A nanobody against a Thermotogales CBS-domain protein

The starting design is a 122-residue nanobody (VHH) with no reliable predicted position on its target, a putative transcriptional regulator containing CBS domains from Thermotogales. All structures and outcomes here are computed rather than measured.

Target sequence: MQNLKVKDFMTYDLTFVFENDTVEEVIEILNKTGLSGLCVVDTDLKVVGFVSEDDIIKACLPSYFNLLQTAAFLPDTNLFIKNLKNIAKEPIGKYATKPVFTVKPNDTLLYVSDMIMRKGYRIIPVVDVNNVLLGYVTRAAILQSAINIEIPGEV

Starting nanobody: QVQLQESGGGLVQPGGSLRLSCAASGFTLYDYLMYWVRQAPGEGREWVSVIRPNSDETYYADSVKGRFTIARDNVKNTLYLLMDSLKSDDTAVYYCAAHRVNPETVTPTRHWGQGTQVTVSS

Numbering runs sequentially along each chain and follows no antibody scheme. Each candidate is made from the parent sequence, meaning the best design so far.

The first candidate, P103Q+V106D, puts polar side chains at two CDR3 positions whose contacts are unknown. In complex with the target, this variant is predicted to have reduced affinity, and it is dropped. It has no settled pose either, so contacts cannot explain the result.

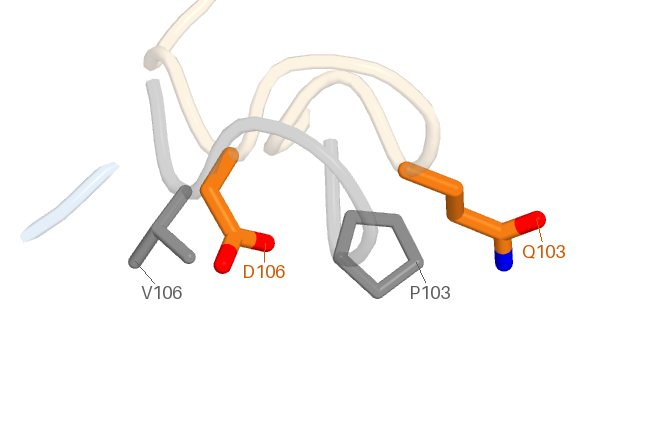
P103Q+V106D with the old binder laid onto the new pose, old side chains gray and new ones orange; target residues, otherwise blue, are too distant to be drawn. Each close-up shows one of several predicted models, with close polar atoms joined by dashes; the text follows the consensus of the predictions, so the two can differ.

Y35H+P103A replaces a CDR1 tyrosine and the same CDR3 proline, neither with an assignable partner. Grafting the pair onto the parent sequence loosens its predicted grip on the target. The binder's placement remains uncertain, and neither change is kept.

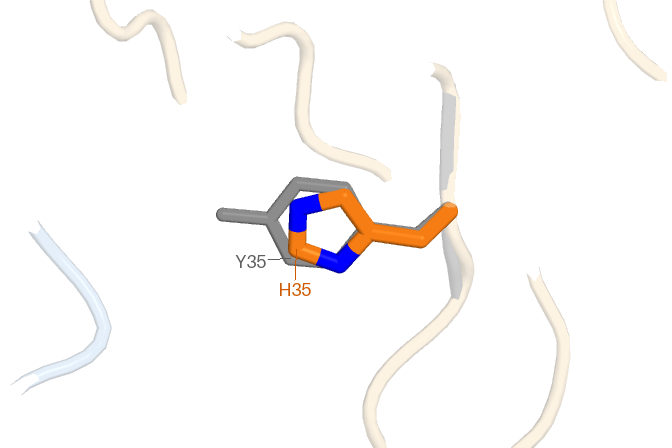
Y35H with the old binder laid onto the new pose and no target residue near enough to draw.

H99M+V101Y alters two more CDR3 residues without defined contacts. It renders the binder less potent at binding in the prediction, so the parent sequence stays. Again there is no dependable pose from which to read a cause.

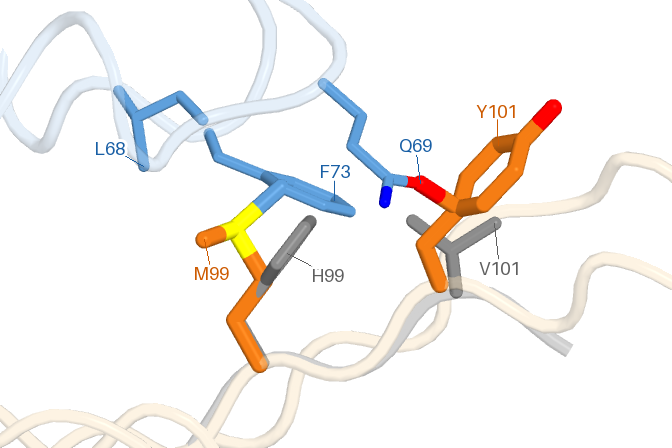
H99M+V101Y with the old binder laid onto the new pose, near target Leu68, Gln69 and Phe73.

Y35W enlarges the CDR1 aromatic ring, which still has no known partner. The takeaway is that predicted binding deteriorates. This single change shows that tyrosine is preferred to tryptophan here, although the uncertain pose does not reveal why.

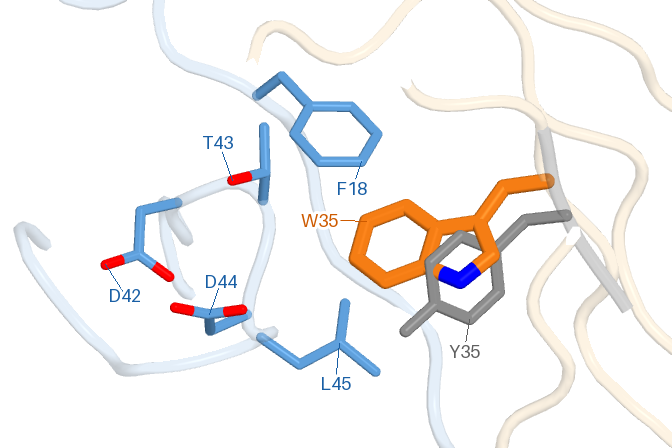
Y35W with target Phe18, Asp42, Thr43, Asp44 and Leu45.

Y59I+P108A changes a CDR2 tyrosine and a CDR3 proline, both without established contacts. Bearing these substitutions, the binder is predicted to bind more strongly, and it becomes the parent sequence. It now has a defined pose, in which Ala108 grazes target Asp128, Val132 and Leu134 while Ile59 makes no lasting contact. Such light contact hardly explains the gain. Removing the proline may let CDR3 take a more suitable shape, but the two changes are not separated here.

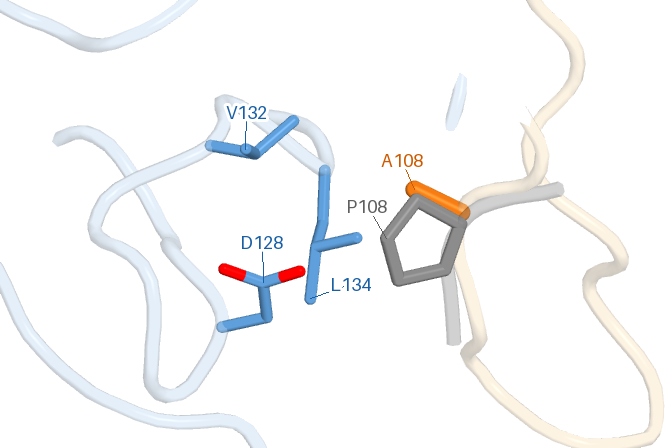
P108A with target Asp128, Val132 and Leu134.

L33D+V106K introduces charges where CDR1 Leu33 rests on target Phe16 and CDR3 Val106 lies against target Lys7 and Pro105. With this pair, the binder is expected to bind far more loosely, and the candidate is discarded. The defined pose is gone. Aspartate is a poor partner for a phenyl ring, and the new lysine may be repelled by target Lys7, so either could be responsible.

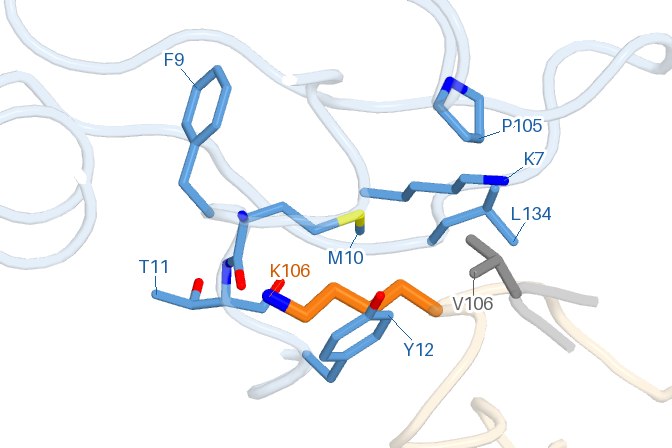
V106K laid onto the earlier design's pose, with target residues including Lys7, Tyr12 and Pro105.

L33W+R110H replaces that same leucine on target Phe16, along with CDR3 Arg110, which lies against target Asp44 and hydrogen-bonds to its backbone. The variant is computed to be strongly affinity-reducing and is not kept. It no longer docks reliably. Tryptophan may be too bulky for the leucine's space, and histidine probably lacks the reach and charge that suit arginine to the target aspartate.

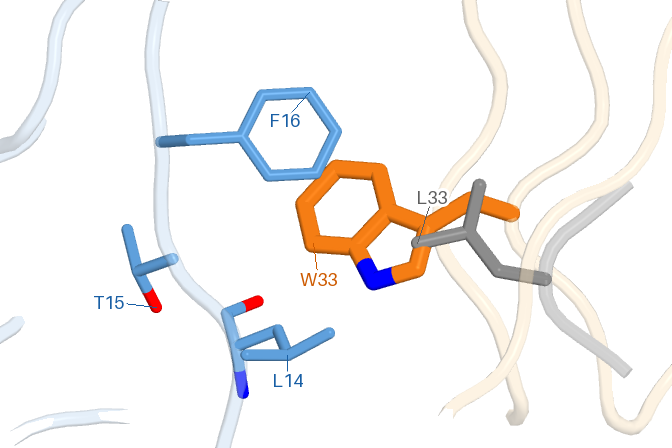
L33W with target Leu14, Thr15 and Phe16.

R52F+P103D changes CDR2 Arg52, which forms a salt bridge with target Asp13 and a hydrogen bond to the backbone of target Leu14, and Pro103, which sits against target Tyr12. Grafting both onto the parent sequence greatly loosens its modelled grip, so both are dropped. No clear pose remains. Phenylalanine cannot reproduce the arginine's polar bonds, and aspartate is likely a worse neighbour than proline for an aromatic ring.

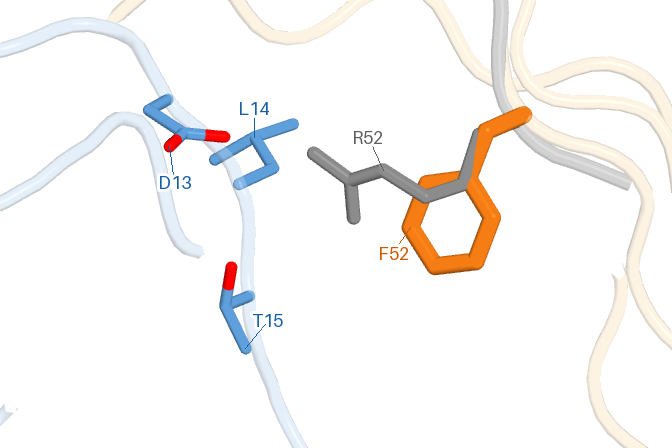
R52F laid onto the earlier design's pose, with target Asp13, Leu14 and Thr15.

H99F+T107I acts on CDR3, where His99 contacts target Leu45 and Thr107 just brushes target Leu134. The pair renders the binder more potent in predicted binding and is carried forward. Phe99 reaches target Leu14, Leu45 and Val132, whereas Ile107 has no consistent partner. Elsewhere, the backbone of binder Pro103 gains a hydrogen bond to target Tyr12, while binder Tyr35, Trp47 and Arg52 lose polar bonds to target Thr43, Asp21 and Asp13, respectively. Fuller coverage of the hydrophobic patch plausibly outweighs those losses, though Ile107 may also contribute.

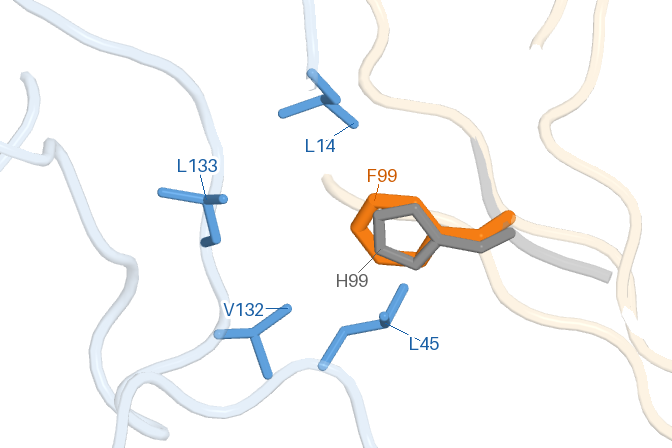
H99F with target Leu14, Leu45, Val132 and Leu133.

F99M swaps the ring on target Leu14, Leu45 and Val132 for a flexible chain. The upshot is that computed binding deteriorates, and Phe99 stays. Methionine touches the same three residues, which suggests that reaching the patch is not enough: a flat, rigid ring probably fills it better.

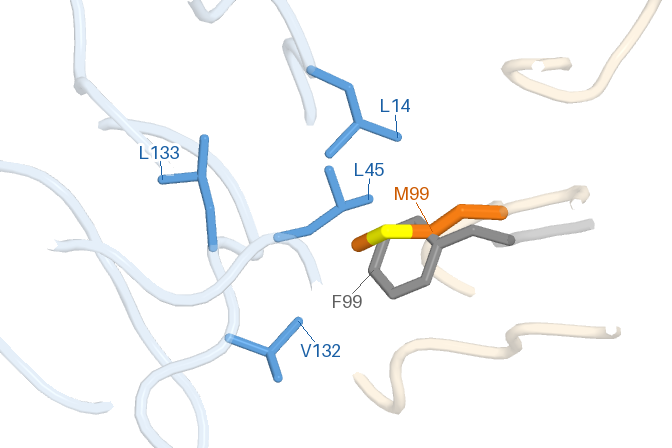
F99M with target Leu14, Leu45, Val132 and Leu133.

F99M+R110K combines that change with a lysine in place of the arginine bonded to the backbone of target Asp44. Bearing both, the binder is predicted to bind much less strongly, and the candidate is set aside. Its pose becomes uncertain. Since F99M alone keeps a pose and costs less, the extra damage points to R110K, at least alongside Met99. Arginine's length and hydrogen-bonding geometry seem to matter beyond its charge.

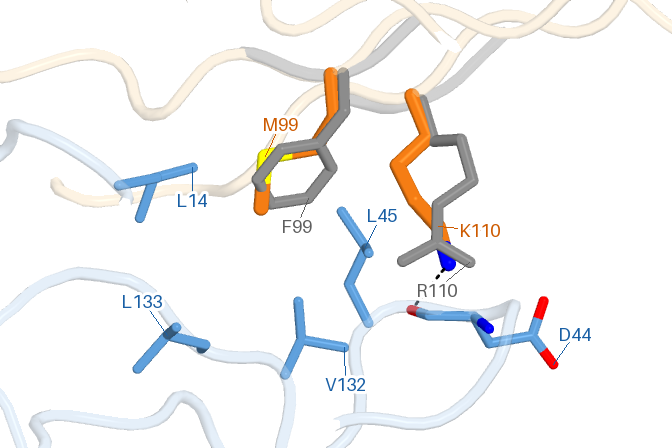
F99M+R110K with target Leu14, Asp44, Leu45, Val132 and Leu133.

I59Y+F99Y restores tyrosine where Ile59 now skims target Phe16 and Ile29, and adds a hydroxyl to the ring on the hydrophobic patch. This binder is modelled to bind about as tightly as the parent sequence, which is retained. Tyr59 contacts target Phe18, Asp21 and Ile29 and hydrogen-bonds to that aspartate. Tyr99 keeps the patch contacts and adds a hydrogen bond to the backbone of target Leu133. The new bonds bring no net gain, perhaps because polar groups must shed water to form them.

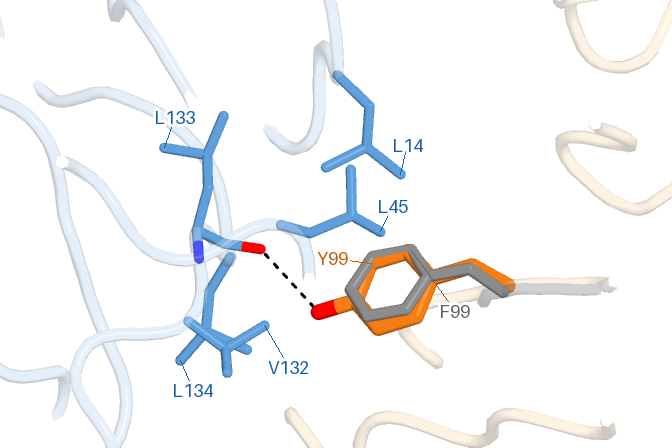
F99Y with target Leu14, Leu45, Val132, Leu133 and Leu134.

I59Y alone replaces the isoleucine lightly touching target Phe16 and Ile29. For the modelled complex this is an affinity-enhancing change, and it enters the parent sequence. Tyr59 rests on target Ile29, and binder Asp62 meets target Thr22. Binder Tyr35 regains its hydrogen bond to the backbone of target Thr43, and Arg52 its salt bridge with target Asp13, so the benefit may come from a small resettling of the interface. By comparison, F99Y appears to cancel this gain in the previous candidate.

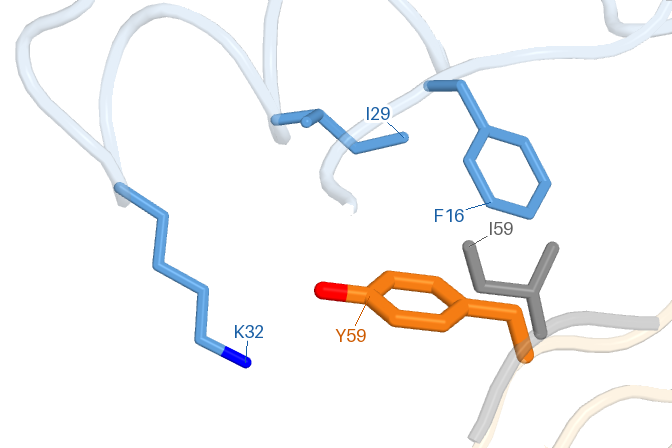
I59Y with target Phe16, Ile29 and Lys32.

Y59L+N102D replaces the tyrosine on target Ile29 and a CDR3 asparagine with no regular target contact. Grafting the pair onto the parent sequence improves its predicted grip, and both changes are kept. Leu59 lies against target Phe18, while Asp102 still lacks a partner. Framework Trp47 leaves target Asp21 for Phe16 and Asp42 and hydrogen-bonds to the backbone of target Val41, although the two polar bonds just regained are lost again. Leucine may allow a closer fit around the target's phenylalanines, but an indirect effect of Asp102 cannot be excluded.

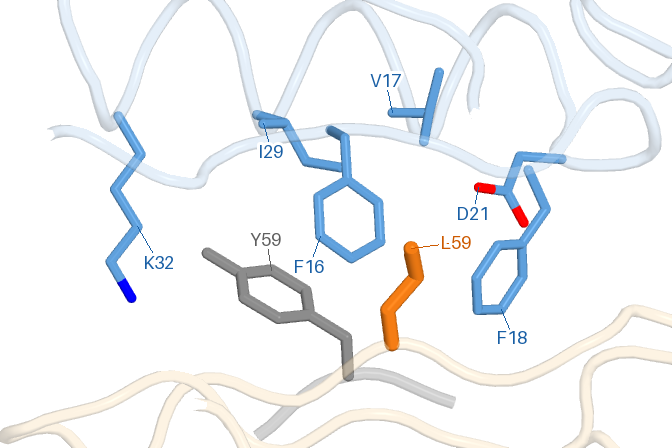
Y59L with target Phe16, Val17, Phe18, Asp21, Ile29 and Lys32.

E57T+L59Y changes CDR2 Glu57, which has no persistent contact, and the leucine on target Phe18. It renders the binder less potent in computed binding, so the parent sequence stands. Tyr59 returns to target Ile29, and binder Arg52 gains a salt bridge with target Asp13 and a hydrogen bond to target Thr15. However, binder Trp47 loses its bond to target Val41, Val50 its contact with target Phe16, and Arg110 its salt bridge with target Asp44. The trade is consistent with leucine seating the binder better, though E57T may share the blame.

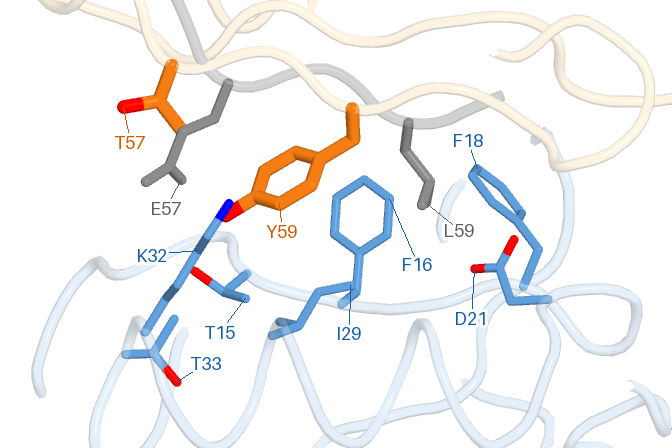
E57T+L59Y with target residues including Thr15, Phe16, Phe18 and Ile29.

The best design overall carries Y59L+H99F+N102D+T107I+P108A. It has a confidently modelled interface and is predicted to bind far better than the starting design.

Final sequence: QVQLQESGGGLVQPGGSLRLSCAASGFTLYDYLMYWVRQAPGEGREWVSVIRPNSDETLYADSVKGRFTIARDNVKNTLYLLMDSLKSDDTAVYYCAAFRVDPETVIATRHWGQGTQVTVSS

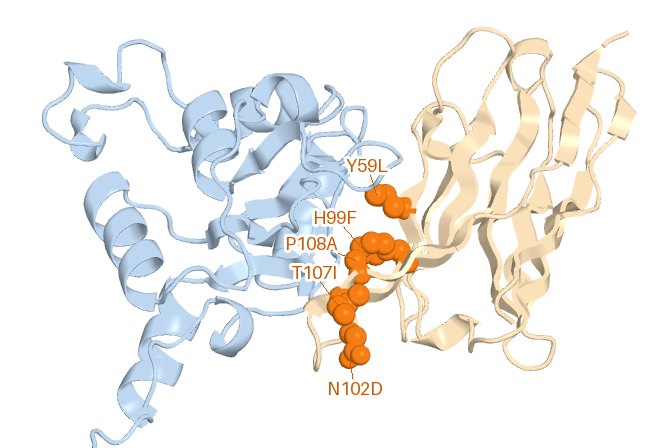
The final complex, with the target pale blue, the binder pale orange and side chains that differ from the start as orange spheres.

The predictions favor a binder that covers the target's hydrophobic surface with well-sized nonpolar side chains. At binder position 99, phenylalanine suits target Leu14, Leu45 and Val132 better than methionine or tyrosine does. Binder Leu33, Trp47, Val50 and Leu59 together cover target Phe16 and Phe18, Tyr35 rests on target Leu45, and Val101, Pro103 and Val106 gather around target Tyr12. Long basic side chains supply the polar links: binder Arg45 and Arg110 pair with target Asp44, Lys65 pairs with target Glu25, and Arg52 bonds to the backbone of target Phe16. Binder Asp102, Ile107 and Ala108 belong to improving pairs, but their individual value is unresolved.

The predictions disfavor charge at binder positions 33, 103 and 106, tryptophan at 33 or 35, and replacement of Arg52 or Arg110, though most of that evidence comes from paired changes. They also tend to favor a snug hydrophobic fit over an extra hydrogen bond or salt bridge.